Client: My target is an SMI1/KNR4 family protein from Eubacteriales: MKSIEWKRPDKPINREDIAKVEQIFGASFPEDYVNCIQLYHGGKAKPNGVDLNGNVRVFAKLLSFLDDSFYNIVNTYINNKDRFMDGIYPFAIDPGGNYFCFDFRKDKNNPTIVFWNHEIAVNASDYDPEDLKRFSLEEAQERAMEKVCNSFSELLGMLHD

The starting design is a 63-residue minibinder: MELTKDESAKLQAELMKLIYAKGVSDEDSKKLENFALKKIKKIDPDDAKEAMENIYNEFKKEQ

Predicted complex (target, then binder):
């Protein structure tokens, strides 16, 4: 597994701080992520390239657990909640304002990682009745996501220059 | 001042795009994020890009 430098992380947090976010989400974060973010939440990864379906995406930074962060993880979730499918929770952002998310829909203990594109994502208020002829809201929301890998640790192992 | 959900999501995206397009250093990006948080005003979501550019220009003047 490659060594990741986490640049300019926010101040360390403890398990109690993380548990508060887990309560808000209604989900338990995987231990590999928890171990990382205690020290490095809000940090920028180096290296940060991710190969995804023939493109290179950028893992720009971990979302922050600080209440007064511009990239606070709870606010990020709440601000996009109606465009996320149930069981999808953001944990990192790319340069375009898209998110890497945990996908808990198939396994509440071992979430996979998906890339969520904010320009494709829709909510019920964006949904034109004429579009209902082609696919459901759930199908439209699924189209905003691409599977990346099976765990946070696997994602970190994929990062390259 | 509190933004709507749509305003917050668009501003978050536009600041990240700006940081990368301008090549803002890691140190300055953290400072700019904090500066932007203090300067955020209620805005029309369609103005998010312009609002972030104005905030960035103000940040640069104060450096």
């Amino acid at each position: 597994m490659k060594s990741i430098e986490w640049k300019r992380p926010d101040k360390p947090i403890n398990r109690e701080d993380i548990a508060k976010v887990e309560q808000i989400f209604g989900a338990s974060f995987p231990e590999d992520y928890v171990n990382c973010i205690q020290l490095y939440h809000g940090g920028k990864a180096k290296p940060n390239g991710v190969d995804l379906n023939g493109n290179v995406r950028v893992f720009a930074k971990l979302l922050s657990f600080l209440d007064d962060s511009f990239y606070n993880i709870v606010n990020t979730y709440i601000n996009n909640k109606d465009r996320f499918m149930d069981g999808i929770y953001p944990f990192a952002i790319d340069p375009g304002g898209n998110y890497f998310c945990f996908d808990f829909r198939k396994d509440k203990n071992n979430p996979t990682i998906v890339f969520w594109n904010h320009e494709i994502a829709v909510n019920a208020s964006d949904y034109d009745p004429e579009d209902l002829k082609r696919f459901s809201l759930e199908e439209a929301q699924e189209r905003a996501m691409e599977k990346v890998c099976n765990s946070f640790s696997e994602l970190l192992g994929m990062l390259h220059d | 001042m509190e933004l709507t959900k749509d305003e917050s999501a668009k501003l978050q995206a536009e600041l990240m795009k700006l940081i990368y397009a301008k090549g803002v250093s890691d140190e300055d990006s953290k400072k700019l994020e904090n500066f932007a948080l203090k300067k955020i005003k209620k805005i029309d979501p369609d103005d998010a890009k312009e609002a972030m550019e104005n905030i960035y220009n103000e940040f640069k003047k104060e450096q």

How does it sit?

Consultant: It uses two helices. On helix 1, Q12, L15 and M16 lie against the target's Y71 and nearby residues, while K17 and Y20 meet the target loop around P95. On helix 2, D26, E27, K30 and E33 pair with charged target residues, and A36, L37 and I40 cover the target's F70. All structures and outcomes here are computational estimates, not measurements.

Client: What does the binder replacement Q12M do?

Consultant: It is expected to enhance affinity greatly. Glutamine hydrogen-bonds to the target's T76, Y99 and F70 backbone. Methionine gives up those bonds and rests against F70, Y71 and T76, keeping the backbone hydrogen bond to Y71. Perhaps glutamine's bonds do not repay the cost of taking its amide out of water. This mutant becomes the parent.

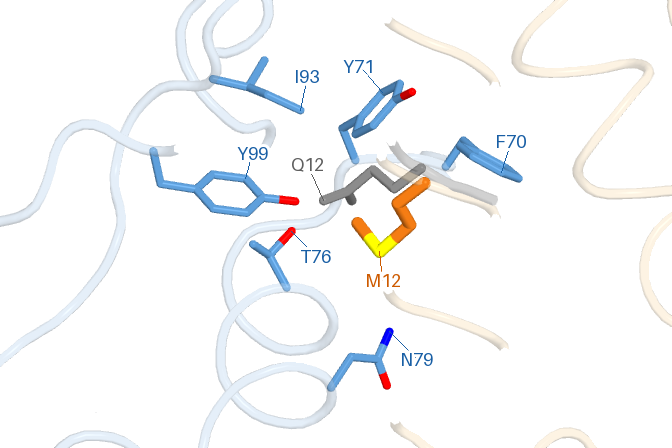
Q12M beside target F70, Y71 and T76, with the old side chain gray, the new one orange and target residues blue. Dashes in these pictures mark polar contacts in a single prediction; the text follows the consensus of the predictions, so the two can differ.

Client: What about E33M, on helix 2?

Consultant: That is predicted to destabilize the complex severely. E33 forms a salt bridge with the target's K61 and touches Y71. The mutant has no reliable pose, but methionine cannot supply the negative charge, a plausible cause.

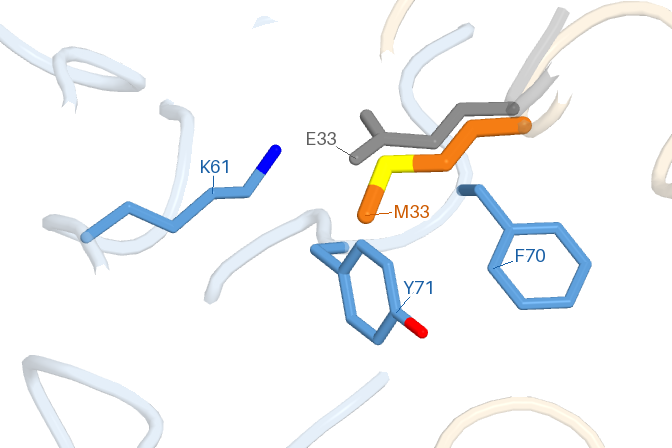
E33M laid onto the parent's pose, near target K61, F70 and Y71.

Client: And A9T/M12Q?

Consultant: This pair is expected to reduce affinity sharply. Position 9 trades contact with the target's N79 for a hydrogen bond to N80 and packing against H118. Glutamine recovers its hydrogen bonds, while binder K17 loses its salt bridge to target E119. Undoing Q12M may be enough to explain the loss, so threonine's own effect is unclear.

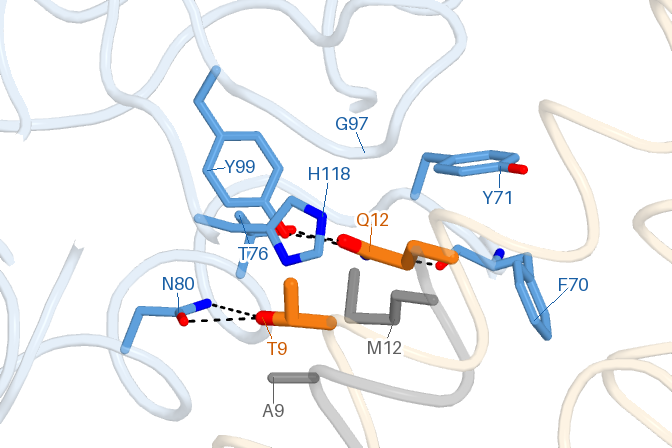
A9T/M12Q among target F70, Y71, T76, N80 and H118.

Client: How does D6E/E33K fare?

Consultant: It is predicted to destabilize the complex greatly, leaving no dependable pose. In the parent, D6 pairs with target R83 and E33 with target K61. D6E keeps its charge, whereas E33K would put lysine beside lysine. That reversal is the likelier culprit, though the replacements are not separated.

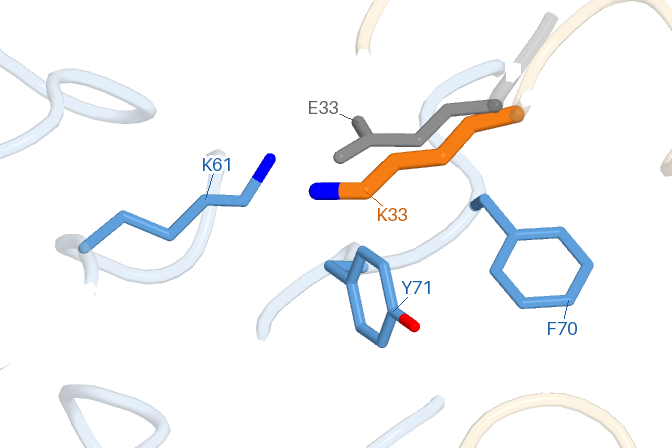
E33K overlaid on the parent's pose beside target K61 and Y71.

Client: Suppose we add aromatic rings with M16F/E33W?

Consultant: Together they are expected to reduce affinity substantially. Binder M16 nestles among the target's K61, Y71, I93 and P95, where a rigid ring may fit poorly, and tryptophan removes the charge facing K61. Either could matter, and the mutant's contacts are uncertain.

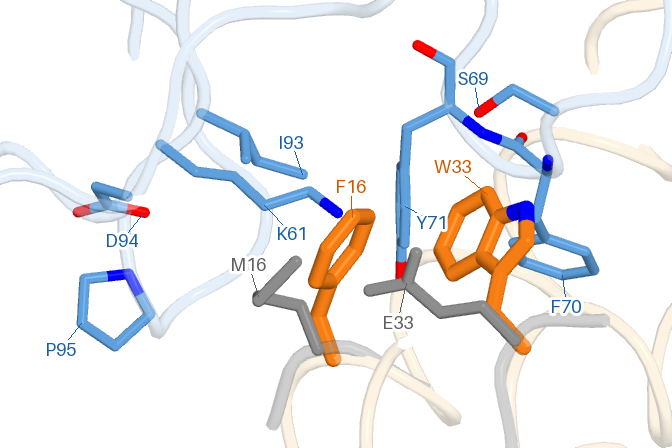
M16F/E33W placed on the parent's pose, with target K61, Y71, I93 and P95.

Client: What happens with A9M/D26L?

Consultant: A large reduction in affinity is expected. Binder A9 touches target N79, and D26 forms salt bridges with target K7 and K44. Leucine cannot pair with those lysines, and methionine may crowd position 9, but no trustworthy pose emerges to distinguish these explanations.

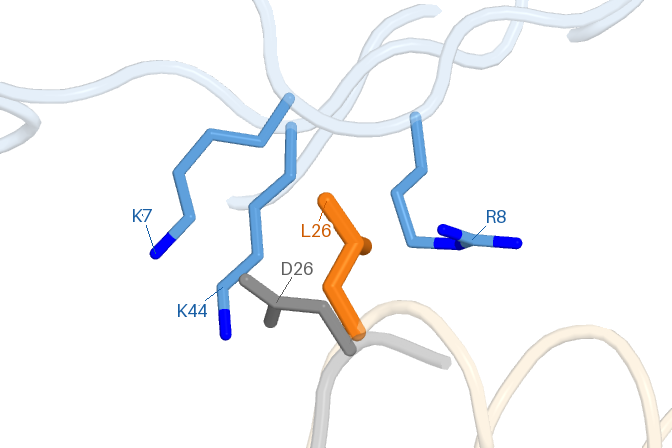
D26L superimposed on the parent's pose, near target K7, R8 and K44.

Client: What about E33D, which keeps the charge?

Consultant: It is predicted to destabilize the complex strongly, and the binder cannot be placed with confidence. Aspartate is one carbon shorter than glutamate, which suggests that position 33 needs reach as well as charge to meet the target's K61 and lie against Y71.

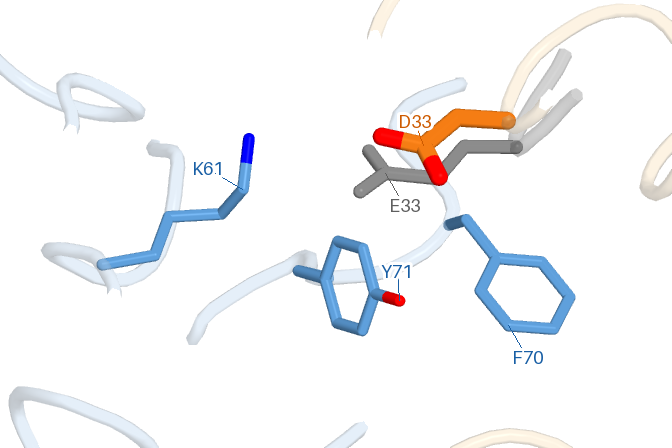
E33D with target K61, F70 and Y71.

Client: Back on helix 1, what does M12F do?

Consultant: Phenylalanine is expected to reduce affinity greatly. Methionine can bend to fit against the target's F70, Y71 and T76, while a broad ring may not. With no reliable pose that remains an inference, but being hydrophobic is evidently not sufficient.

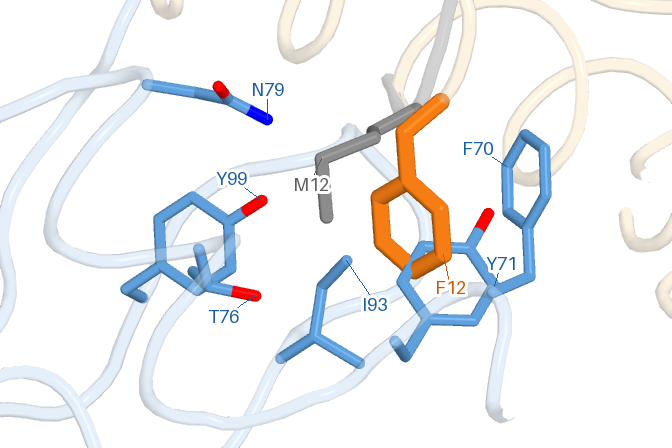
M12F laid onto the parent's pose among target F70, Y71 and T76.

Client: And S8K/L37K?

Consultant: Predicted affinity is essentially unchanged, so the parent stays. Lysine at 8 touches the target's N79 as serine does, and lysine at 37 keeps leucine's contacts with target D68 and F70. Its long carbon chain may stand in for leucine.

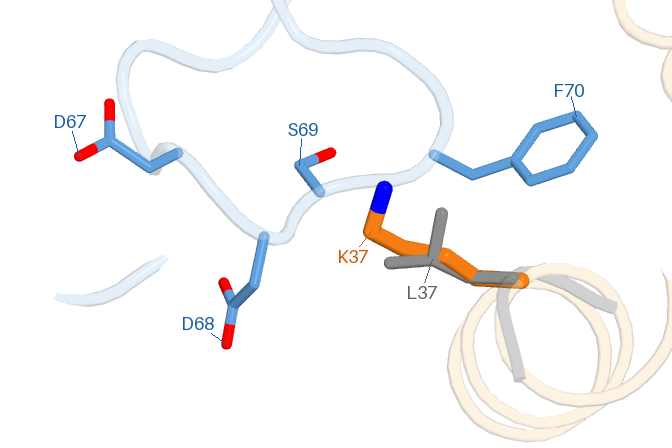
L37K beside target D68, S69 and F70.

Client: What if position 12 shrinks, with M12S?

Consultant: The complex is predicted to be about as stable, and the parent keeps methionine. Serine loses the side-chain packing but retains the backbone hydrogen bond to target Y71. Binder L15 gains contact with Y71, perhaps compensating, while D6 loses its bridge to target R83. So Q12M may owe more to removing glutamine than to adding methionine.

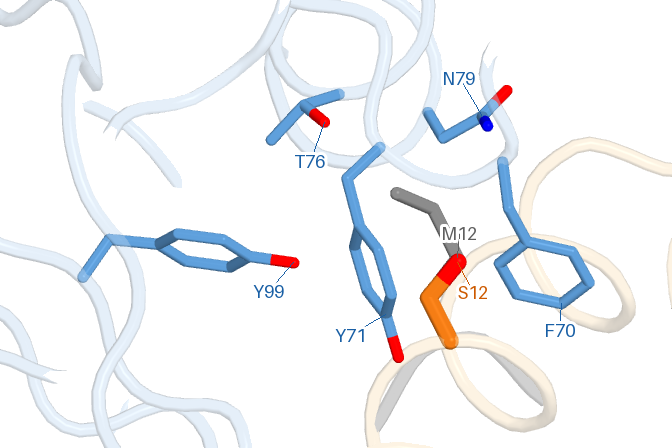
M12S near target F70, Y71 and T76.

Client: How about Y20F/L37R?

Consultant: This mutant is predicted to destabilize the complex severely. Binder Y20 rests on the target's A60 and P95, and L37 on its D68 and F70. One replacement removes a hydroxyl and the other adds a bulky charge. The parent's contacts do not explain the loss, and the mutant's are unresolved.

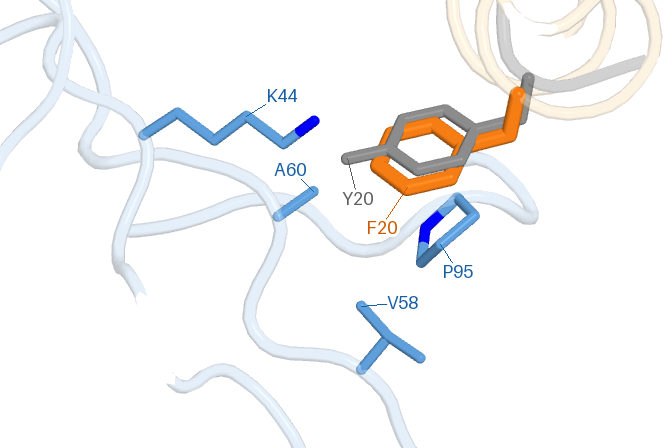
Y20F with target K44, V58, A60 and P95.

Client: What comes of M12V/M16L?

Consultant: They are expected to reduce affinity steeply, with no convincing pose. Both parent methionines lie against the target's Y71. Shorter, branched side chains may follow that surface less well, though neither replacement can be blamed alone.

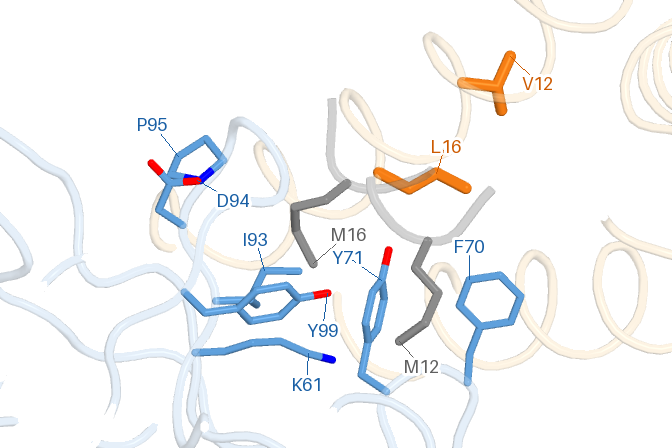
M12V/M16L overlaid on the parent's pose, with target F70, Y71, I93 and P95.

Client: And M12I/E27T?

Consultant: Strong destabilization of the complex is predicted. Isoleucine brings a branch close to the backbone beside target F70 and Y71, while threonine removes the long acidic side chain lying against target R8. The binder's placement becomes uncertain, and either change could be responsible.

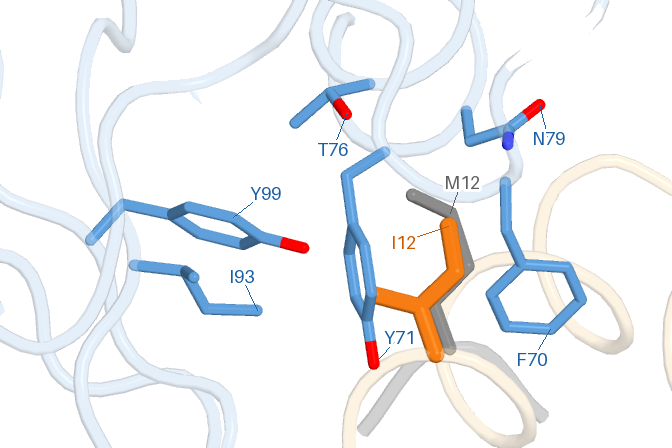
M12I among target F70, Y71 and T76.

Client: What does K42N/P45M do?

Consultant: It is expected to enhance affinity, and becomes the parent. Binder position 42 is on helix 2 and 45 is in a loop, and neither makes lasting contact with the target before or after. Binder L15 gains contact with target Y71, so the helices may settle differently, but the cause is unclear.

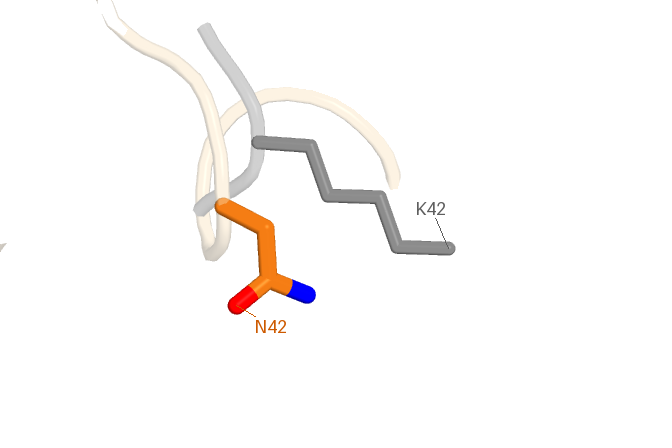
K42N, with no target residue close enough to be drawn.

Client: On that parent, what about M12R/L37R?

Consultant: Expected affinity stays about level, so neither is kept. Arginine at 12 still lies against the target's F70 and Y71, losing T76 but hydrogen-bonding to the F70 backbone. Arginine at 37 keeps its packing and bonds to the target's D68 backbone. Binder L15 loses contact with Y71, so gains and losses may cancel.

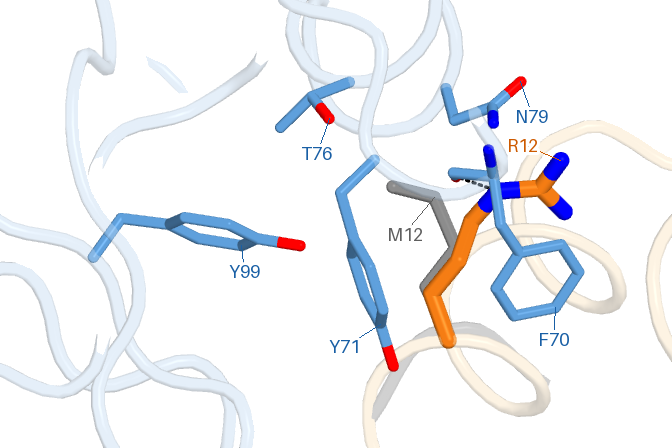
M12R beside target F70, Y71 and T76.

Client: How does E2K/S8Q compare?

Consultant: It is predicted to stabilize the complex, and is carried forward as the parent. Binder position 2 sits in a loop without persistent target contact, and position 8 only grazes target N79 with either side chain. The contacts do not account for this gain.

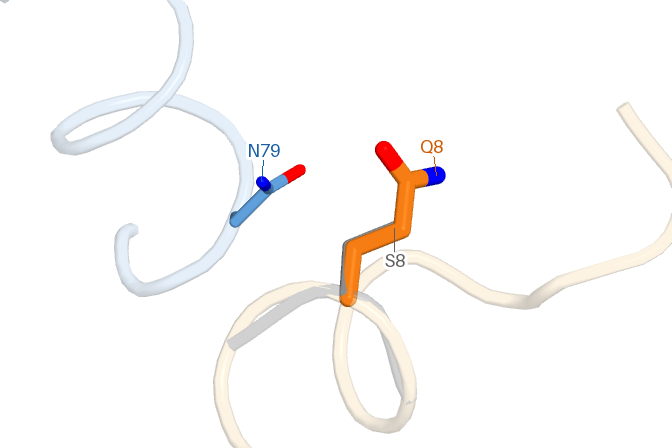
S8Q near target N79.

Client: And A9P/M16F?

Consultant: That pair is expected to reduce affinity greatly, with no credible pose. Proline may disrupt helix 1 where alanine meets target N79, and phenylalanine may not fit methionine's place among target K61, Y71, I93 and P95. Their effects cannot be separated.

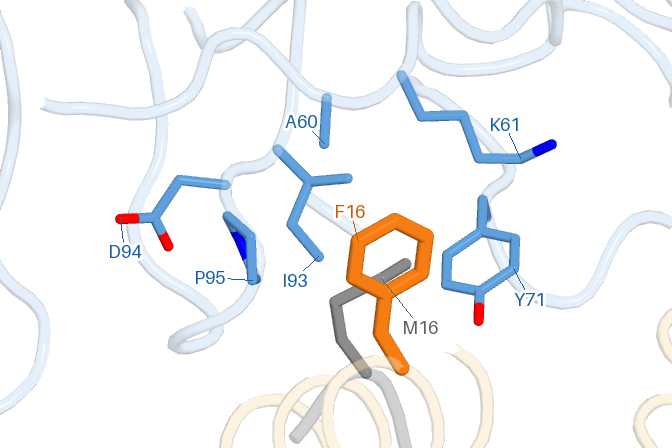
M16F with target K61, Y71, I93 and P95.

Client: Which design comes out best overall?

Consultant: The one carrying E2K/S8Q/Q12M/K42N/P45M. Its interface is confidently predicted, and its expected affinity is far above the starting design's. Its sequence is: MKLTKDEQAKLMAELMKLIYAKGVSDEDSKKLENFALKKIKNIDMDDAKEAMENIYNEFKKEQ

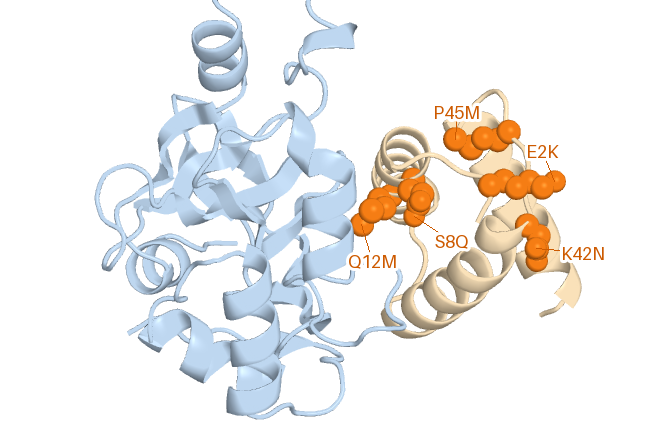
The final complex, with the target pale blue, the binder pale orange and side chains that differ from the start as orange spheres.

Client: So what does this target want from a binder?

Consultant: The predictions favor covering the target's F70 and Y71, here with binder M12, L15, M16, A36, L37 and I40. Binder M16 and Y20 also meet target P95, while K17 bonds to that residue's backbone and pairs with target E119. Alongside, they favor matched charges: glutamate at 33 for target K61, where neither methionine nor aspartate substitutes. The best design also keeps D26 for target K7 and K44, E27 for target R8, and K30 for target D10.

Position 12 accepts methionine or serine, and arginine alongside L37R, but disfavors glutamine and phenylalanine. Position 37 can accommodate long basic side chains in some combinations. The predictions also favor keeping flexible M16, small A9, Y20 and acidic D26, and avoiding valine or isoleucine at 12, although that evidence comes only from paired replacements. Extra hydrogen bonds do not reliably raise predicted affinity, while replacements at or beyond the edge of the interface can.